Student: How does a helical minibinder grip a site where greasy side chains and exposed backbone lie among charged groups? This one belongs to the putative Se/S carrier protein-like domain-containing protein from Bacillota.

Target: MDKNLAREKKKRLIITFETTTAPLKLDIKGKACGIPGRTIPLPSVISAGCGLAWRAELSDKECLIAFMKEHDIRWEAMYEIEMR

Starting binder: MPFSKKEIERLIKKYRRKEKRISKFYDYYVEELDEHPGENYEKKERRLQAAERLIIKLFKLIHYLKEDPSKAAKMIPELDKEVEEFEEEEAQQ

Computed backbone of the complex, before any changes:
């Protein structure tokens, strides 16, 4: 299952944050709720307030926005970045 | 209280420097897997994932130094060992 197609290069949703508190809160609460995506180091092509970002698929955007609003998690910006 | 305010500031700087060093390895492996997916793909992928996990743990430690220093203190011994082991293996490459 770790074939070369596992991480096809395509546009991904990257959510940035002002502080590390937000993505860590998202990780903890999201893991418990099965929210899509994961915390990653901030991609070097992006400038943001902290060095952690959330990576997910573009189709996950509405779900993630709803979850973050429900749990009082503030984000800085959202990007569409081509990556594996 | 395991740390004074001044020591917390010193520790945050220390672990941000460690995080920055590991992030350079992370960036290197991202480029290697993207540009040279040939030989050693499995090893490069394992190293990338190891770097990613360490970076996340280093940010968590820095977070807890600010919010819950007692929890940070409990994380430090194992995290220091993990970082040392990662960098020693990279130095052998």
């Amino acid at each position: 299952m770790d074939k070369n197609l596992a991480r096809e290069k395509k546009k991904r949703l990257i959510i940035t944050f002002e502080t590390t508190t937000a993505p860590l809160k998202l990780d903890i609460k999201g893991k418990a709720c099965g929210i899509p995506g994961r915390t990653i180091p901030l991609p070097s092509v992006i400038s943001a307030g902290c060095g952690l970002a959330w990576r997910a698929e573009l189709s996950d955007k509405e779900c993630l926005i709803a979850f973050m609003k429900e749990h009082d998690i503030r984000w800085e910006a959202m990007y569409e970045i081509e990556m594996r | 209280m395991p740390f004074s305010k001044k020591e917390i500031e010193r520790l945050i700087k220390k672990y941000r420097r460690k995080e920055k060093r590991i992030s350079k390895f992370y960036d290197y492996y991202v480029e290697e897997l993207d540009e040279h997916p040939g030989e050693n793909y499995e090893k490069k992928e394992r190293r990338l994932q190891a770097a990613e996990r360490l970076i996340i743990k280093l940010f968590k430690l820095i977070h807890y130094l600010k919010e819950d220093p007692s929890k940070a203190a409990k994380m430090i011994p194992e995290l220091d060992k993990e970082v040392e082991e990662f960098e020693e293996e990279e130095a052998q490459q």

Tutor: Whatever the binder covers loses contact with water, so shape and charge must repay that cost. All structures and outcomes here are computed rather than measured, and may be mistaken. Each step is compared with the baseline, the best design so far.

Student: What does the replacement L33E do in the binder's first helix?

Tutor: It is expected to leave affinity about the same, so the baseline stays. L33 only grazes target R84, while glutamate rests against it. Binder Y41 also gains contact with target N4 and a hydrogen bond to the backbone of target L5, without evident benefit.

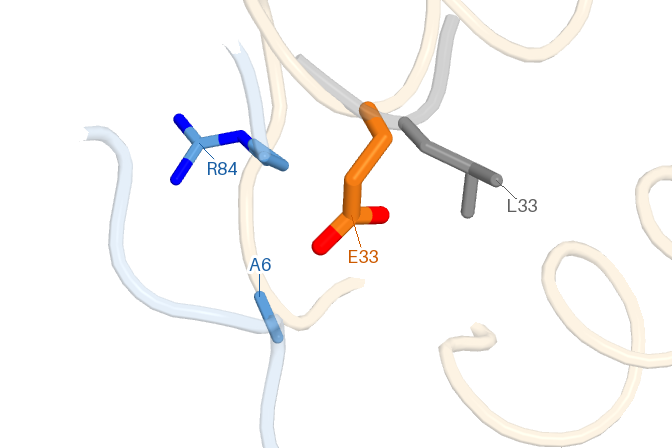
L33E is shown near target A6 and R84, with the old side chain gray, the new one orange and target residues blue. Here and below, any dashes link polar atoms that lie close in one sampled model; the description keeps to bonds found in a majority of the models.

Student: And E52Y+H63S, in the second helix?

Tutor: The pair is predicted to destabilize the complex greatly. In the baseline, E52 forms a salt bridge with target R38 and touches target P41, while H63 lies against target L24. The variant has no reliable placement. Losing either the charge or the packing could matter, but this step cannot separate them.

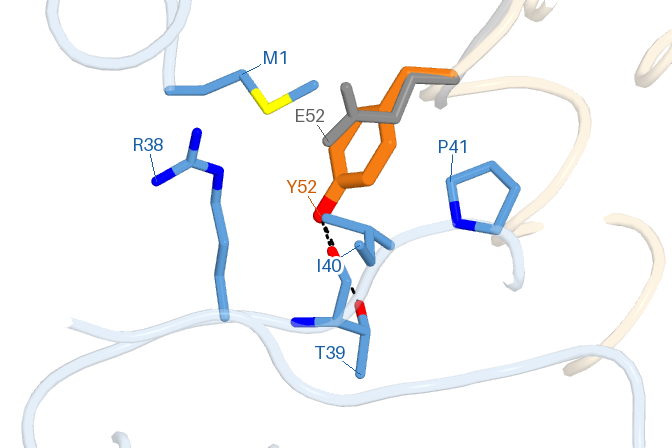
E52Y is shown with target R38, T39, I40 and P41.

Student: How does I55W fare?

Tutor: It is expected to reduce affinity. I55, in the second helix, sits against target P41. Tryptophan keeps that contact and reaches target G51, and binder L33 gains a backbone hydrogen bond to target R84. Those additions don't explain the loss, though the large ring may crowd the interface.

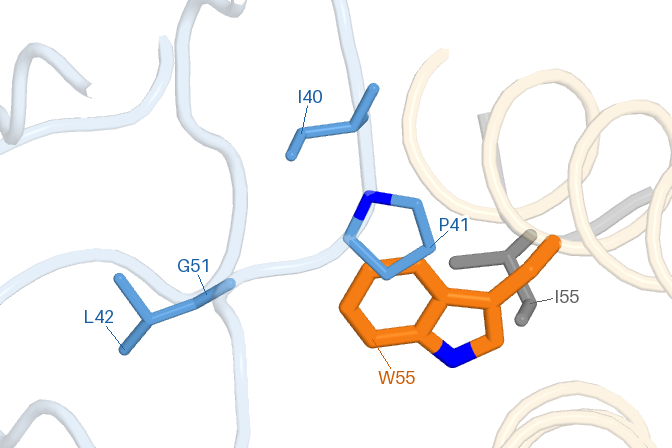
I55W is shown with target I40, P41, L42 and G51.

Student: What about D34Q, in the first helix?

Tutor: A large reduction in affinity is expected. D34 forms salt bridges with target K9 and R84, both in loops, and with glutamine no dependable binding arrangement emerges. An amide can still hydrogen bond, but lacks the negative charge that probably holds these partners.

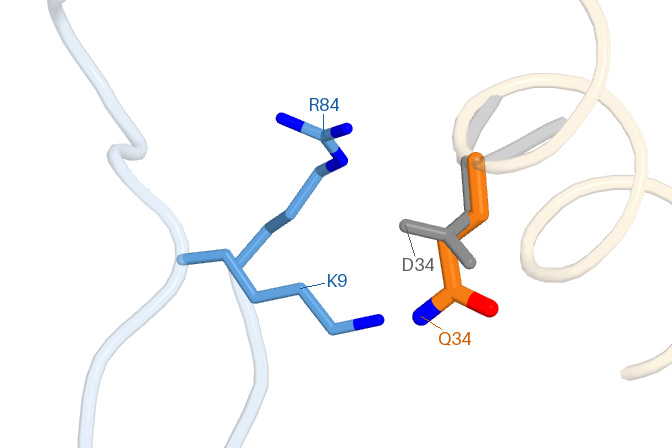
D34Q is overlaid on the baseline pose beside target K9 and R84.

Student: And D34Y at the same position?

Tutor: This too is predicted to destabilize the complex severely, leaving the binder's position uncertain. Two very different neutral side chains fare alike, which suggests that target K9 and R84 favor a carboxylate. D34 stays.

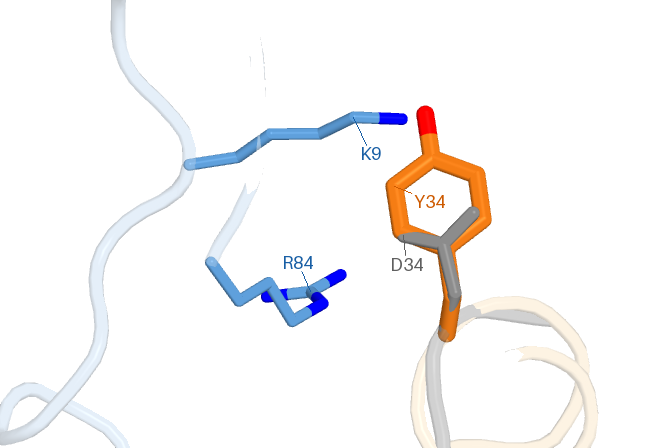
D34Y is overlaid on the baseline pose beside target K9 and R84.

Student: What happens with I55V?

Tutor: It is expected to enhance affinity, and becomes the baseline. Valine, one carbon smaller, still meets target P41, although binder E52 stops touching that proline. Together with the tryptophan result, this suggests that a compact side chain fits here more comfortably.

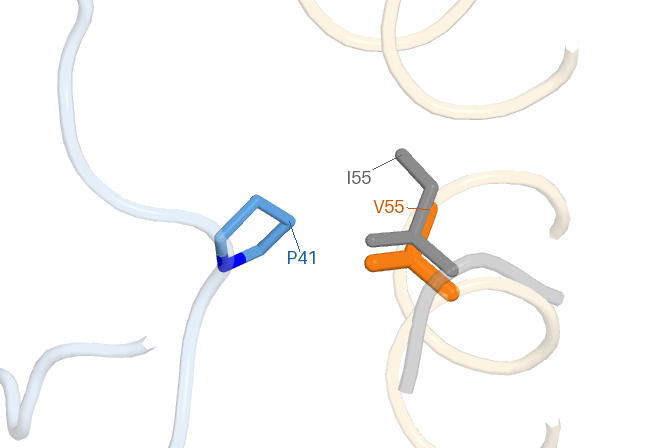
I55V is shown with target P41.

Student: What does E52D do on that baseline?

Tutor: It is predicted to destabilize the complex and is set aside. The shorter aspartate keeps the salt bridge to target R38 and adds contact with target P41, so the contacts don't account for the decline.

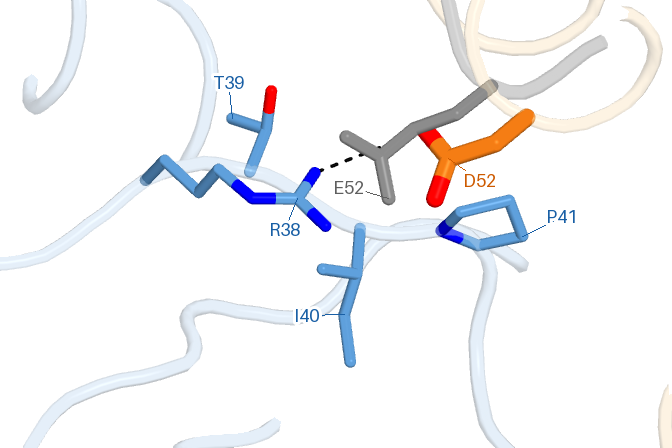
E52D is shown with target R38, T39, I40 and P41.

Student: How about H63M?

Tutor: That replacement is predicted to stabilize the complex, and joins V55 in the baseline. Histidine touches L24 on the target's helix, whereas methionine covers both L24 and neighboring T21. Its flexible, nonpolar chain probably follows this surface better than a rigid, polar ring.

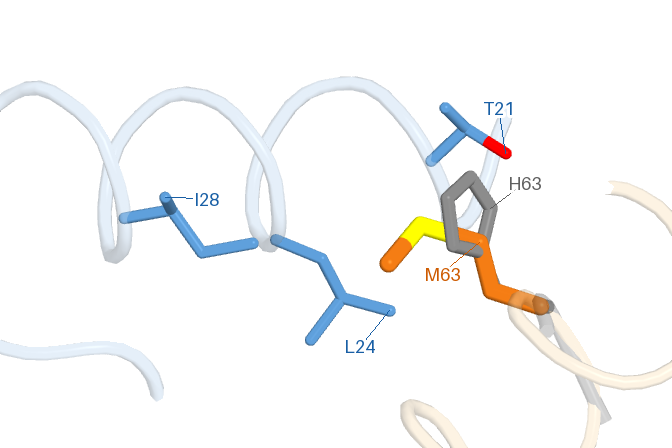
H63M is shown with target T21, L24 and I28.

Student: What comes of S23K+E52D?

Tutor: Together they are expected to enhance affinity, and both carry forward. S23, in the first helix, has no lasting target contact. Lysine lies along target P41 and hydrogen bonds to the backbone of target L42, roles that suit its hydrocarbon stem and amino tip. Position 52 contacts target R38 and P41 both before and after this step, while binder K60 loses its salt bridge to target D27. Since E52D alone is unfavorable on an earlier baseline, K23 plausibly supplies the gain, but no variant tests it alone.

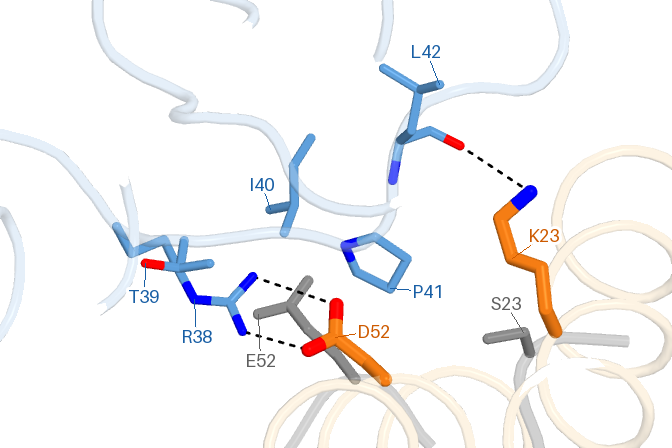
S23K+E52D is shown with target R38, T39, I40, P41 and L42.

Student: And K66R, in the second helix?

Tutor: No appreciable change in affinity is expected, so K66 remains. Both side chains are positive, and neither steadily engages the target.

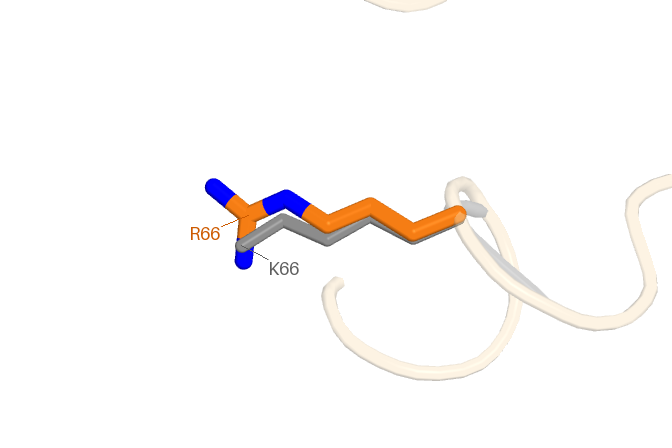
K66R is shown with no target residue close enough to draw.

Student: What does F59M do on that helix?

Tutor: Affinity is expected to fall. Like phenylalanine, methionine touches target T20, G51 and L52, but it may fill the space less well than a flat ring. Elsewhere, binder Y41 gains contact with target L5, and the baseline's salt bridge between binder E67 and target K25 disappears.

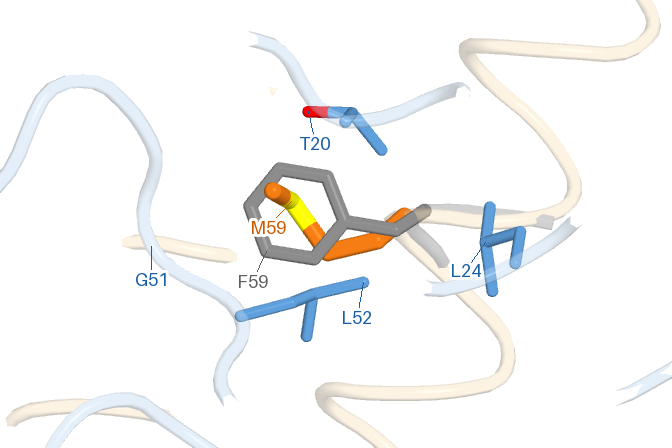
F59M is shown with target T20, L24, G51 and L52.

Student: How does F59L compare with the baseline?

Tutor: It is predicted to destabilize the complex sharply. No trustworthy pose remains, so leucine's contacts are unknown. Since methionine and leucine are both hydrophobic, greasiness alone seems insufficient at target T20, G51 and L52. The ring's shape probably matters, and F59 stays.

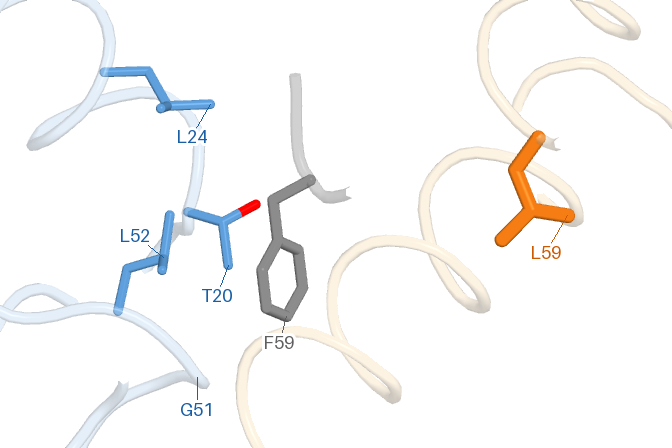
F59L is overlaid on the baseline pose near target T20, L24, G51 and L52.

Student: What about Q49A?

Tutor: The complex is predicted to be about as stable as before, and the baseline holds. Neither residue keeps a target contact from this spot in the second helix, and alanine's preference for helices brings no visible advantage.

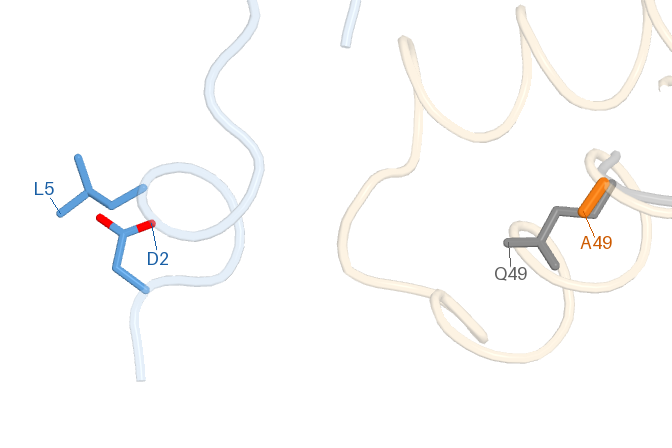
Q49A is shown with target D2 and L5.

Student: And Y26V, in the first helix?

Tutor: It is expected to reduce affinity greatly. Valine touches target P41 as tyrosine does, but the wider interface changes. Binder D52 and E67 lose their salt bridges to target R38 and K25, and binder M63 leaves target T21. New contacts from binder Y41 and E42 to target L5, and a hydrogen bond from binder E67 to target T21, don't compensate. The larger tyrosine may help seat the whole binder.

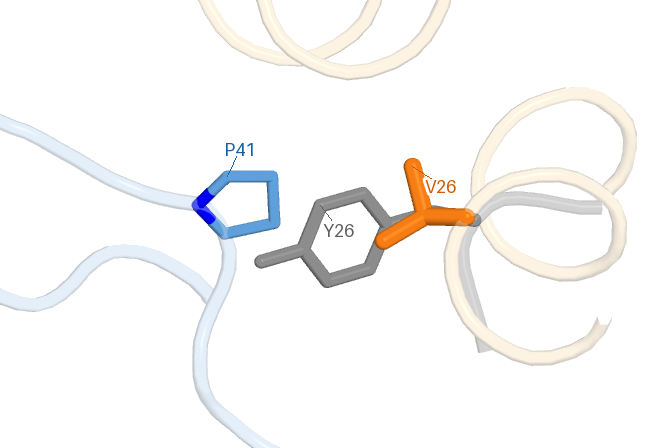
Y26V is shown with target P41.

Student: What does Y28F do nearby?

Tutor: Predicted affinity is essentially unchanged, so Y28 is retained. With or without its hydroxyl, this ring makes no persistent contact with the target.

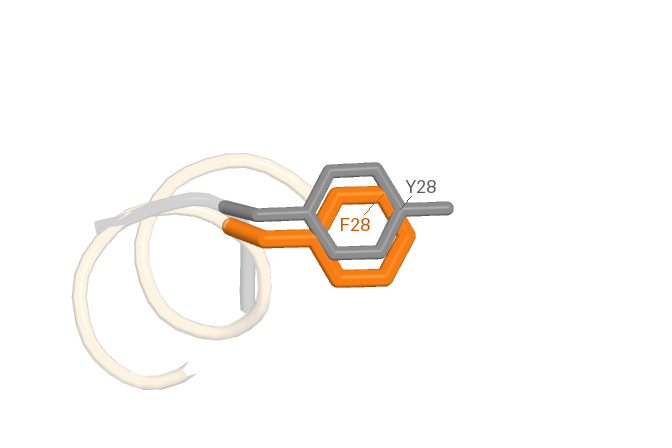
Y28F is shown with no target residue near enough to draw.

Student: How does Y26R+K60Q turn out?

Tutor: Strong destabilization of the complex is predicted. In the baseline, Y26 rests on target P41 and K60, from the second helix, on target L24. The variant cannot be placed with confidence. Losing the ring would fit the Y26V result, but either replacement could contribute.

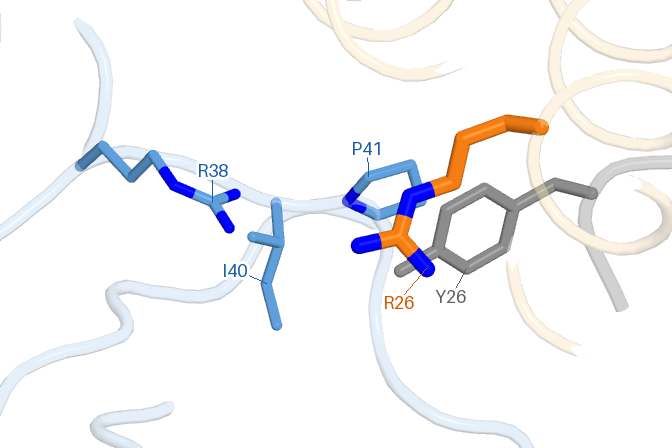
Y26R is shown with target R38, I40 and P41.

Student: And V55R+M63E?

Tutor: This pair is expected to reduce affinity steeply, and yields no credible binding arrangement. Baseline V55 covers target P41, and M63 covers target T21 and L24. Burying charges against those surfaces is probably costly, and arginine adds bulk, though their separate effects are unknown.

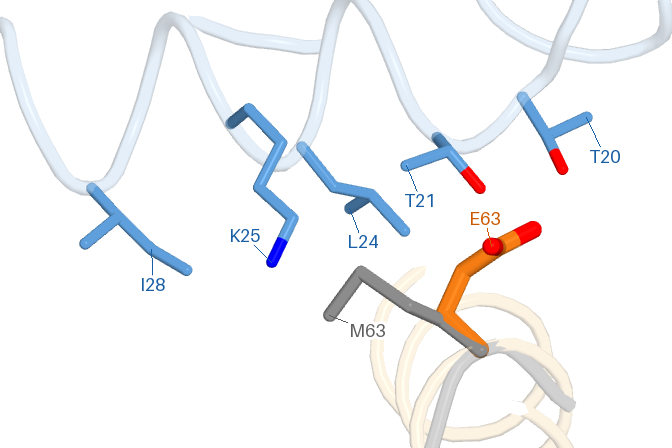
M63E is overlaid on the baseline pose near target T20, T21, L24, K25 and I28.

Student: Which design ranks best overall?

Tutor: The one carrying S23K+E52D+I55V+H63M. That combination is expected to enhance affinity greatly over the start, and its interface is predicted with confidence.

Final binder: MPFSKKEIERLIKKYRRKEKRIKKFYDYYVEELDEHPGENYEKKERRLQAADRLVIKLFKLIMYLKEDPSKAAKMIPELDKEVEEFEEEEAQQ

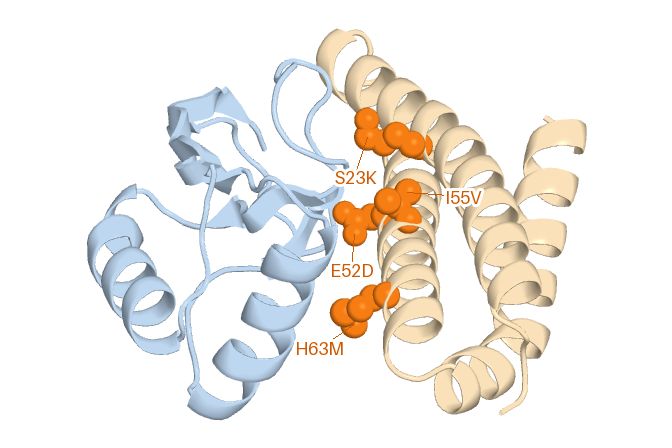
The whole final complex is shown with the target pale blue, the binder pale orange and the side chains of S23K+E52D+I55V+H63M as orange spheres.

Student: So what does this target want from a binder?

Tutor: The predictions favor close packing around target P41, using binder Y26's ring, a compact V55, and K23, which also reaches the backbone of target L42. Binder I56 covers target T39 and I40, though no step tests it. They favor aromatic F59 against target T20, G51 and L52, and flexible, nonpolar M63 over target T21 and L24, with binder K60 alongside.

They also favor acids facing the target's positive groups: binder D34 for K9 and R84, binder D52 for R38, and the untested binder E67 for K25. Aspartate at 52 comes out ahead only when paired with K23. The predictions argue against neutralizing D34, removing the rings at 26 or 59, or enlarging position 55, and against charging 55 and 63 together. The replacements tried at binder positions 28, 33, 49 and 66 make little predicted difference.